Redesigning an antibody Fv against a PemK/MazF family toxin

The starting design was an antibody Fv that sat, mainly through its light chain, on a bacterial toxin of the type II toxin-antitoxin PemK/MazF family. All structures and outcomes here came from computer prediction of the complex and its interface, not from measurement.

Target sequence: MIRGDIYRIAKPPGDDPKKFRYFVVVSRDALIRSKFSTVICAPIYTMHDGLSTQVAVDVEEGLKHHSSIHCDALMSIPKHNLTHYVGHLPPEKMQSLNRALANALDIYADELKGS

Starting design, with each chain numbered sequentially: VH: EVQLQESGPSLVKPSQTLSLTCSVTGDSVSSNGWSWIRKFPGNKLEYMGYIDKKGTTGYHPSLKSRISITRDTSKNQYYLQLNSVTTEDTATYYCASYDFEVWGAGTTVTVSS VL: DIVLTQSPATLSVTPGDSVSLSCRASQSVEVYLHWYQQKSHESPRLLIKYLIHILSGIPSRFSGSGSGTDFTLSINSVETEDFGMYFCQQVYSLPYTFGGGTKLEIK

The two are predicted to dock like this:
């Protein structure tokens, strides 16, 4: 498991059995490598709202449909649920993801510089 | 099941153009990205370039002035053209999928007088 | 261009030995490193994508580790079918580049 990995999780029984929930791992590497039981993920949906907090992904990243990473909807997911690896973000998408995460959390580069 | 097969001449004279074809079966050439890689004598591998789903190409900087990668969706093929070859272009040429999971068997091309 | 340096150039082992093959990058490639096996008269075979992800059909005795500039392919208990050439490849930035290879041979 590496930051930028995409996993799928099957939806509960009673839902369409071919439908999956998709997530990208966004936690720092030290947490991912630790024995901590969960990681922070951003969900991936087929909806596109054009927001700066959303990052486009598709088949090159292991998805079946044109989708987006929704950084406004971060969640904590148990590591043991993230078992079906589907892909990894390329370097350009990782940069877009980092910007989208900062925007979603209202973090600016000048705040890190003390302005 | 995606399969790739290279075809073309095994011998090309210096200063001529090397033209290779990669035939794609089990997938549409327009639904994926594709690459050309070559292996020189002495086991050195070189990534030559790619063509993506949109038809956008990218080339190794050392080859940029003389390489062309194109595709033909009606024949389900993509192509390598390498102009002005020298003996240093003698290699085994491979086609491969963009994700490098599927490779052709390779075709050996000798550049000699 | 990002240069990948593989060491050793040749590694002679007895079946059953565990081995580690090194790949070092001239600059950070983060996790964007692949490993290949190539046997005589065959095309390259992708073993591991993005540092750690072993492809379907690849034996679990293969594993990848490292990050940034220093990478290792490990083979626990080498089998006779494992002898051949091994290459690393960076897919961090164009042009993608390969290492010079390590030959794994029977002692």
């Amino acid at each position: 498991m590496i930051r930028g990995d995409i996993y799928r999780i099957a939806k509960p029984p009673g839902d369409d059995p071919k439908k999956f929930r998709y997530f990208v791992v966004v936690s720092r590497d030290a947490l991912i490598r630790s024995k901590f039981s969960t990681v922070i993920c951003a969900p991936i949906y087929t909806m596109h709202d054009g927001l700066s907090t959303q990052v486009a992904v598709d088949v090159e990243e292991g998805l079946k449909h044109h989708s987006s990473i929704h950084c406004d909807a971060l969640m904590s997911i148990p590591k043991h649920n993230l078992t079906h690896y589907v892909g990894h973000l390329p370097p350009e998408k990782m940069q877009s993801l980092n910007r989208a995460l900062a925007n979603a959390l209202d973090i600016y580069a000048d705040e890190l510089k003390g302005s | 099941e995606v399969q790739l097969q290279e075809s073309g001449p095994s011998l090309v004279k210096p200063s001529q153009t090397l033209s290779l074809t990669c035939s794609v079966t089990g997938d549409s050439v327009s639904s994926n990205g594709w690459s050309w890689i070559r292996k020189f004598p002495g086991n050195k591998l070189e990534y030559m370039g790619y063509i993506d789903k949109k038809g956008t190409t990218g080339y190794h900087p050392s080859l940029k002035s003389r390489i062309s990668i194109t595709r033909d969706t009606s024949k389900n093929q993509y192509y390598l053209q390498l102009n002005s070859v020298t003996t240093e272009d003698t290699a085994t040429y491979y086609c491969a999928s963009y994700d490098f999971e599927v490779w052709g068997a390779g075709t050996t091309v000798t550049v000699s007088s | 261009d990002i240069v990948l340096t593989q060491s050793p150039a040749t590694l002679s082992v007895t079946p059953g030995d565990s081995v580690s093959l090194s790949c070092r990058a001239s600059q950070s490639v983060e996790v964007y490193l692949h490993w290949y096996q190539q046997k005589s008269h065959e095309s390259p075979r992708l073993l591991i994508k993005y540092l750690i992800h072993i492809l379907s059909g690849i034996p679990s005795r293969f594993s990848g580790s490292g990050s940034g500039t220093d990478f290792t392919l490990s083979i626990n208990s080498v089998e006779t079918e494992d002898f051949g050439m091994y290459f690393c490849q960076q897919v961090y930035s164009l042009p993608y580049t390969f290492g010079g290879g390590t030959k794994l041979e029977i002692k």

Light-chain V31 (CDR-L1) and I52 (CDR-L2) covered the target's N-terminus. Light-chain Y50 and H53 (CDR-L2) lay against target H88, D5 and Y85, while light-chain Y32 (CDR-L1) and Y92 (CDR-L3) met the stretch from target H88 to P91. Each round mutated the incumbent, the best design so far.

1. The first round made light-chain V31W/Y32L/I52Q/H53F. V31 had packed on target I2, I52 on M1 and I2, and H53 on Y85, with a hydrogen bond to D5. Y32 had rested on target H88, P90 and P91 and hydrogen-bonded to the L89 backbone. The variant underperformed badly in silico and yielded no reliable pose. Leucine and phenylalanine side chains cannot form those hydrogen bonds, which may have contributed.

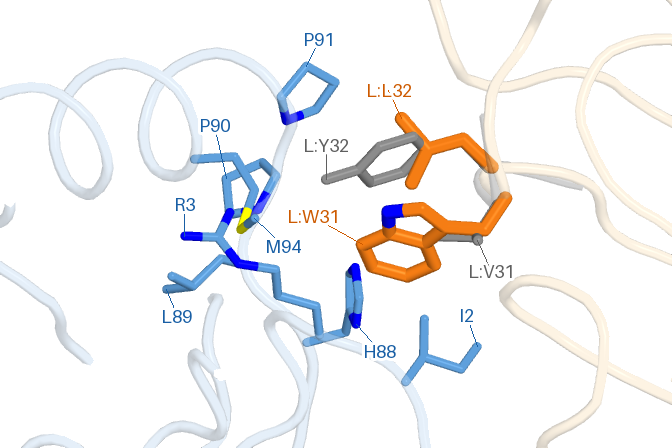
Light-chain Y32L/V31W laid onto the earlier pose near target I2 and H88–P91, with old side chains gray, new ones orange and target residues blue. The close-ups each come from a single predicted structure, whose polar contacts are dashed; the text counts only contacts that most of the models share.

2. Heavy-chain K53D joined light-chain Y50D/V91G/Y92F. K53 had grazed target D58, Y50 had packed on H88, and Y92 had lain on P91, which V91 only brushed. Binding was predicted to be much weaker, and the complex could not be confidently modelled. Losing the ring beside target H88 and adding an acid near D58 were both plausible costs.

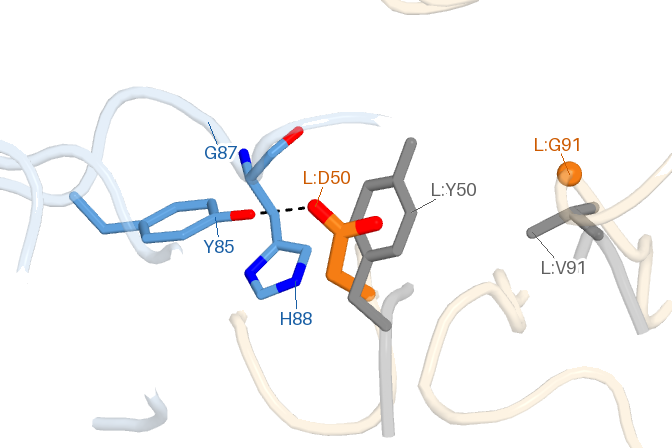
Light-chain Y50D/V91G with target Y85, G87 and H88.

3. Heavy-chain K53R, at the slight contact with target D58, came with light-chain Y32R/Y50Q/I52Y, whose original residues covered target H88–P91, M1 and I2. This was expected to be a far weaker binder. No dependable pose emerged, perhaps because flexible polar side chains had replaced flat rings against target H88.

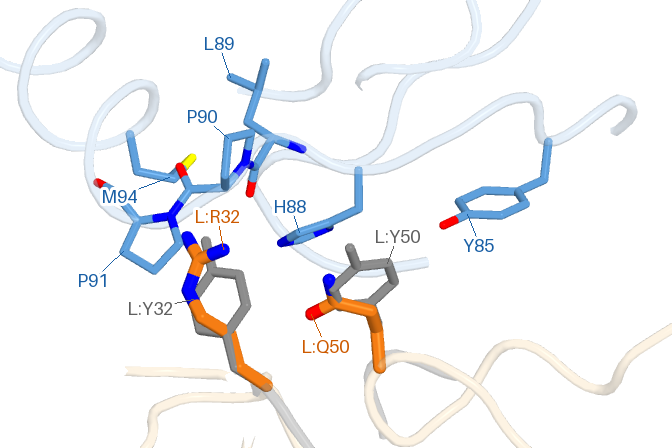
Light-chain Y32R/Y50Q laid onto the earlier pose near target Y85 and H88–P91.

4. Next came heavy-chain K53R/D99N. K53 (CDR-H2) had only skimmed target D58, and D99 (CDR-H3) had no steady contact. The variant outperformed the starting design in silico and became the incumbent. R53 packed on target D58 and V59 and formed salt bridges with D58 and E60, while heavy-chain Y98 settled against E60. N99 made no lasting contact. Arginine's broad cationic tip and the removal of a binder acid could both have suited this acidic patch.

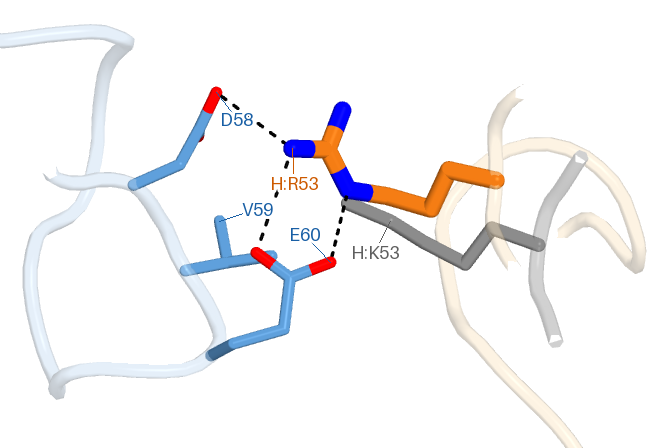
Heavy-chain K53R with target D58, V59 and E60.

5. Heavy-chain R53S was combined with light-chain V29I/I52R/H53K. R53 had bridged target D58 and E60, I52 had covered M1 and I2, H53 had engaged D5 and Y85, and V29 had no steady partner. The design was predicted to bind far more weakly. S53 hydrogen-bonded to target E60, and heavy-chain K54 and light-chain K53 formed salt bridges with D58 and D5, respectively. However, light-chain R52 and L51 both lay clear of the target's N-terminus, suggesting that new charge pairs could not replace its hydrophobic cover.

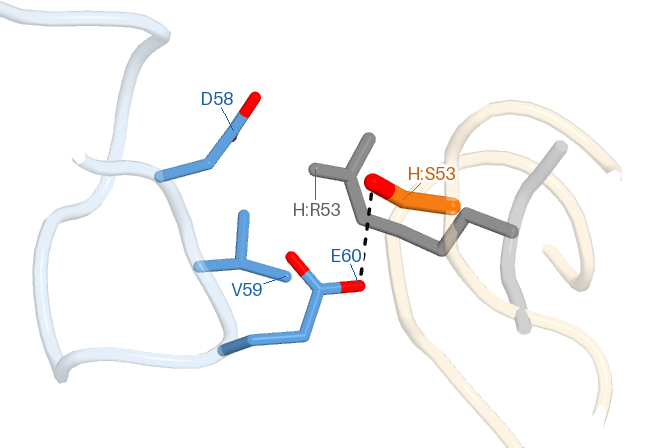
Heavy-chain R53S with target D58, V59 and E60.

6. Heavy-chain R53Y accompanied light-chain Y32F/Y50F/Y92D, altering the arginine at the acidic patch and the tyrosines along target H88–P91. In silico it fell far below the incumbent, with no trustworthy pose. Phenylalanine keeps the ring but lacks the hydroxyl, so losing Y32's bond to the target L89 backbone was one possible cause.

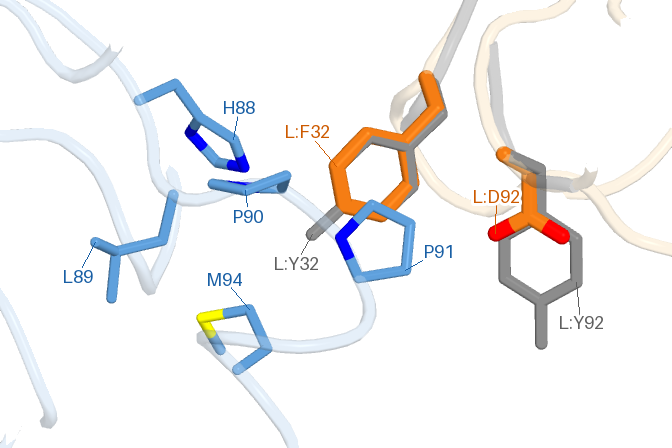
Light-chain Y32F/Y92D laid onto the earlier pose near target H88–P91 and M94.

7. Heavy-chain R53N was tried with light-chain Y32F/V91P/Y92K. R53 had held target D58–E60, Y32 had spanned H88–P91, and V91 and Y92 had bordered P91. A much weaker binder was expected, and its placement was uncertain. Lysine was probably a poor substitute for a ring against proline, though the mutations could not be separated.

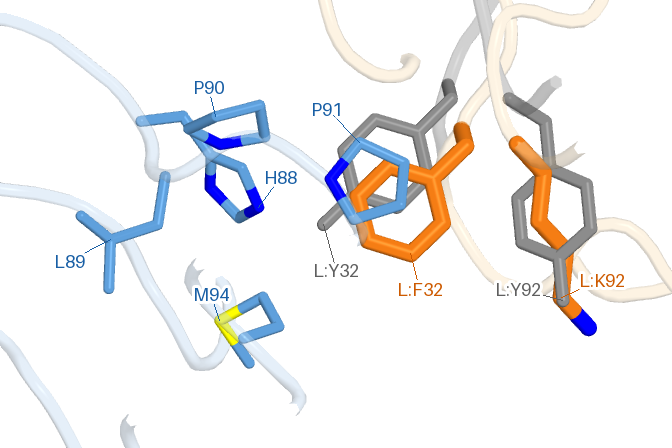
Light-chain Y32F/Y92K with target H88–P91 and M94.

8. Heavy-chain D52E was paired with light-chain V91L. D52 had lacked a steady contact, and V91 had grazed target P91. The pair was predicted to bind more tightly and was carried forward. The longer E52 packed on target E60 despite their like charges, and heavy-chain R53 exchanged its E60 salt bridge for a backbone hydrogen bond. L91 still only brushed P91, so the closer fit at E60 seemed the likelier explanation.

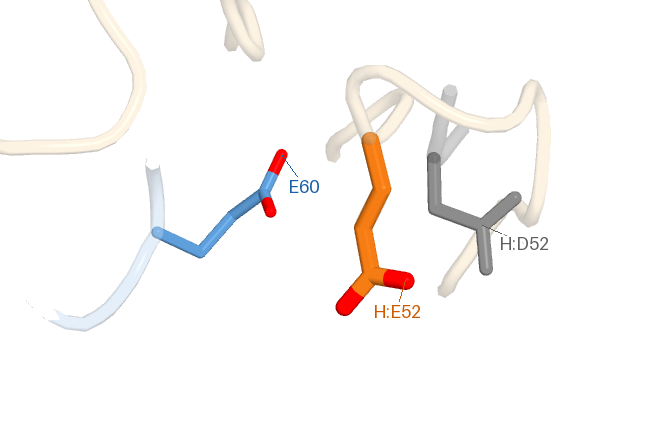
Heavy-chain D52E with target E60.

9. Light-chain Y32W/H53R replaced the residues hydrogen-bonded to the target's L89 backbone and D5. The variant underperformed sharply in silico and gave no confident complex. Both new side chains can donate hydrogen bonds, but their larger shapes may not have fitted.

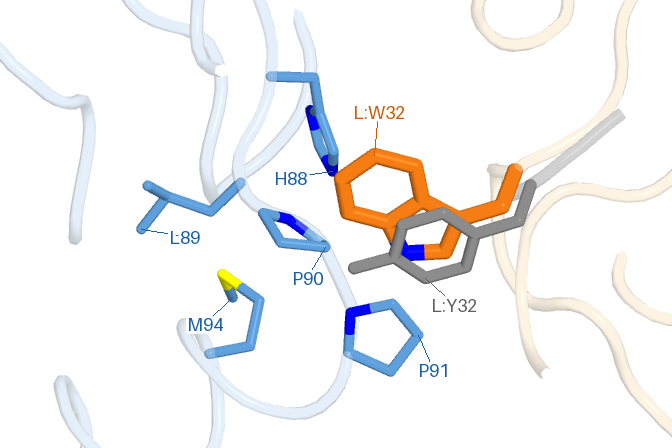
Light-chain Y32W laid onto the earlier pose near target H88–P91 and M94.

10. Heavy-chain N32E (CDR-H1) came with light-chain Y92M. N32 had lightly touched target V59 and E60, and Y92 had packed on P91. Predicted binding weakened greatly. M92 still lay on P91, but E32 found no steady partner, heavy-chain E52 left E60, and heavy-chain R53 lost its packing on D58. Repulsion from the added acid was a possible cause, as was the missing ring.

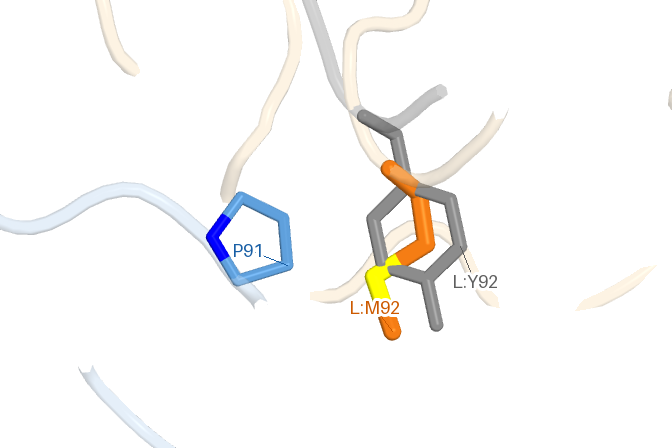
Light-chain Y92M with target P91.

11. The mutations were heavy-chain E52L/E101D. E52 had rested on target E60, while E101 had no steady contact. The variant matched the incumbent in silico without displacing it. L52 also packed on E60, suggesting that reach mattered more than charge there, and D101 stayed off the target.

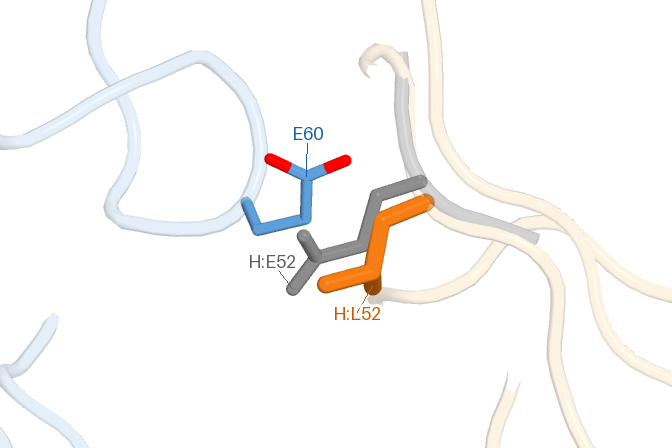
Heavy-chain E52L with target E60.

12. Heavy-chain E52L/R53S/E101D was joined by light-chain L91V. E52 and R53 had covered target D58–E60, L91 had skimmed P91, and E101 had no partner. Expected binding was about the same, so the incumbent stayed. L52 packed on E60, V91 grazed P91, and S53 hydrogen-bonded to E60 through backbone and side chain, apparently compensating for the lost salt bridge. This pointed toward the light-chain mutations as the trouble in round 5.

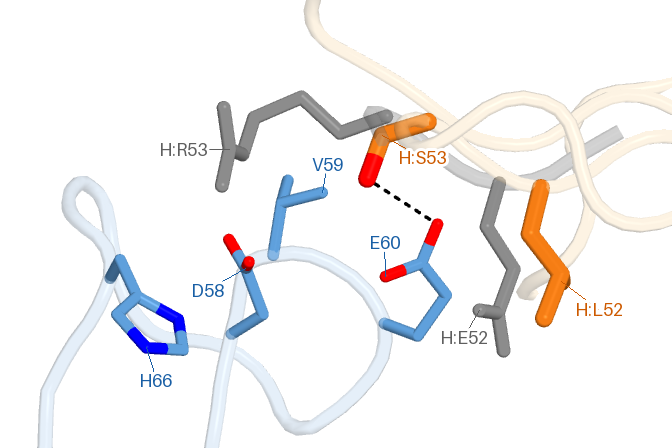
Heavy-chain R53S/E52L with target D58, V59, E60 and H66.

13. Heavy-chain E101D was combined with light-chain V29I/K49P/L51V. Framework K49 had packed on target Y85 and L51 on I2, while E101 and V29 had no steady contacts. Expected to be a stronger binder, this design became the incumbent. P49 only brushed Y85 and V51 left I2, but heavy-chain N99 gained a hydrogen bond to the target V59 backbone. The mutated residues' own contacts did not explain the gain, which may have come from a shift in loop positions.

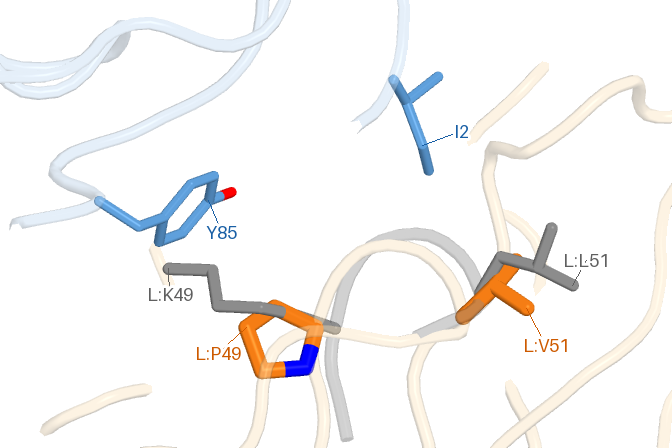
Light-chain K49P/L51V with target I2 and Y85.

14. Light-chain Y32S/Y92L replaced the tyrosines that met at target P91. The variant was predicted to bind much more weakly. L92 still packed on P91, but S32 scarcely reached it and lost the contacts with H88, L89 and P90. Heavy-chain N99 also lost its bond to target V59. Serine offered a hydroxyl but was probably too short to place it.

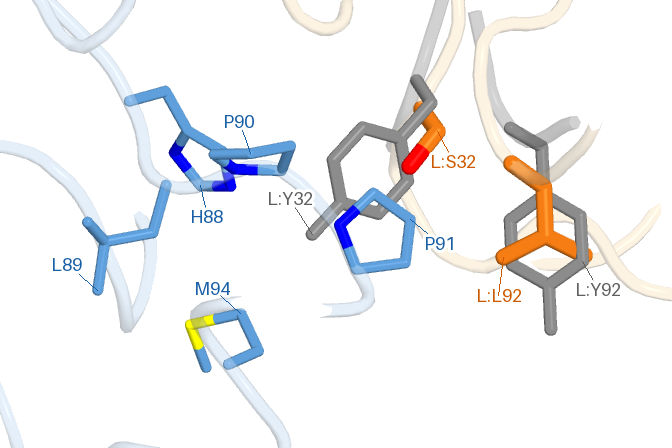
Light-chain Y32S/Y92L with target H88–P91 and M94.

15. Light-chain I54S/L91V changed a residue with no steady contact and one that grazed target P91. Predicted binding hardly moved, and the incumbent was kept. S54 stayed clear of the target and V91 still brushed P91, consistent with both positions being peripheral.

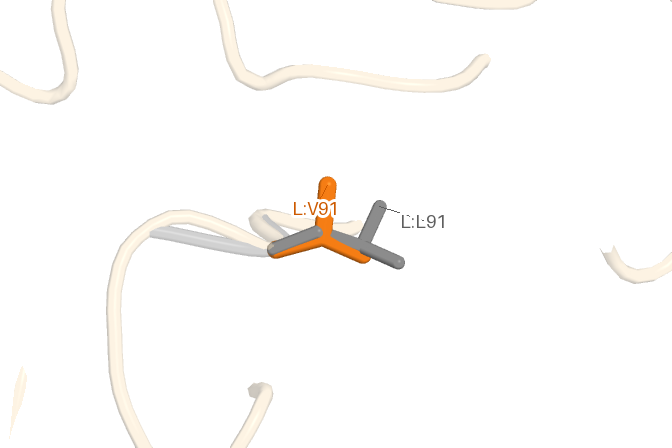
Light-chain L91V, with no target residue close enough to be drawn.

16. Light-chain V31M/Y32R/P49M/H53M altered residues that had touched target I2, H88–P91, Y85 and D5. It underperformed heavily in silico, and no reliable pose was found. Losing the Y32 ring and the H53 hydrogen bond together was a likely reason.

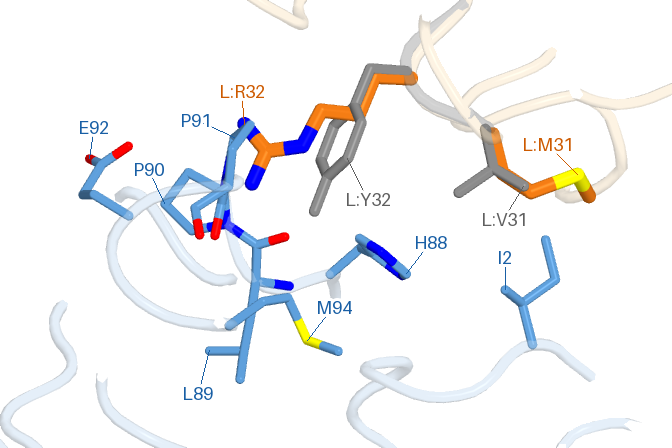
Light-chain Y32R/V31M laid onto the earlier pose near target I2, H88–E92 and M94.

The best design came from round 13 and carried heavy-chain D52E/K53R/D99N/E101D and light-chain V29I/K49P/L51V/V91L. Its interface was confidently modelled, and it was predicted to bind far more tightly than the start.

Final design: VH: EVQLQESGPSLVKPSQTLSLTCSVTGDSVSSNGWSWIRKFPGNKLEYMGYIERKGTTGYHPSLKSRISITRDTSKNQYYLQLNSVTTEDTATYYCASYNFDVWGAGTTVTVSS VL: DIVLTQSPATLSVTPGDSVSLSCRASQSIEVYLHWYQQKSHESPRLLIPYVIHILSGIPSRFSGSGSGTDFTLSINSVETEDFGMYFCQQLYSLPYTFGGGTKLEIK

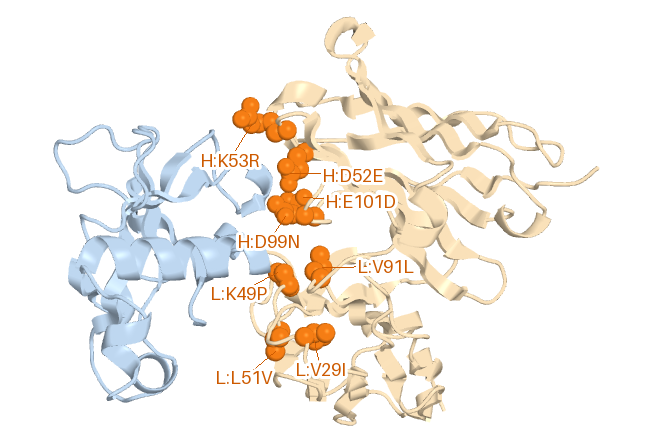
The final complex, with the target pale blue, the binder pale orange and side chains that differ from the start as orange spheres.

The predictions favored keeping the light-chain core: tyrosine at 32 for target H88–P91 and the L89 backbone, tyrosines at 50 and 92 for H88 and P91, histidine at 53 for D5 and Y85, and aliphatic residues at 31 and 52 for the N-terminus. Every variant that altered this core fared far worse, although none of these positions was mutated alone.

At target D58–E60, the predictions favored a heavy chain with arginine at 53 (serine was tolerated in one combination), a side chain at 52 long enough to pack on E60, Y98 against the same residue, and asparagine at 99 to hydrogen-bond to the backbone of V59 and E60. They argued against combinations that added an acid at heavy-chain 32 or 53, put charge against the target's hydrophobic N-terminus, or replaced the tyrosines around P91.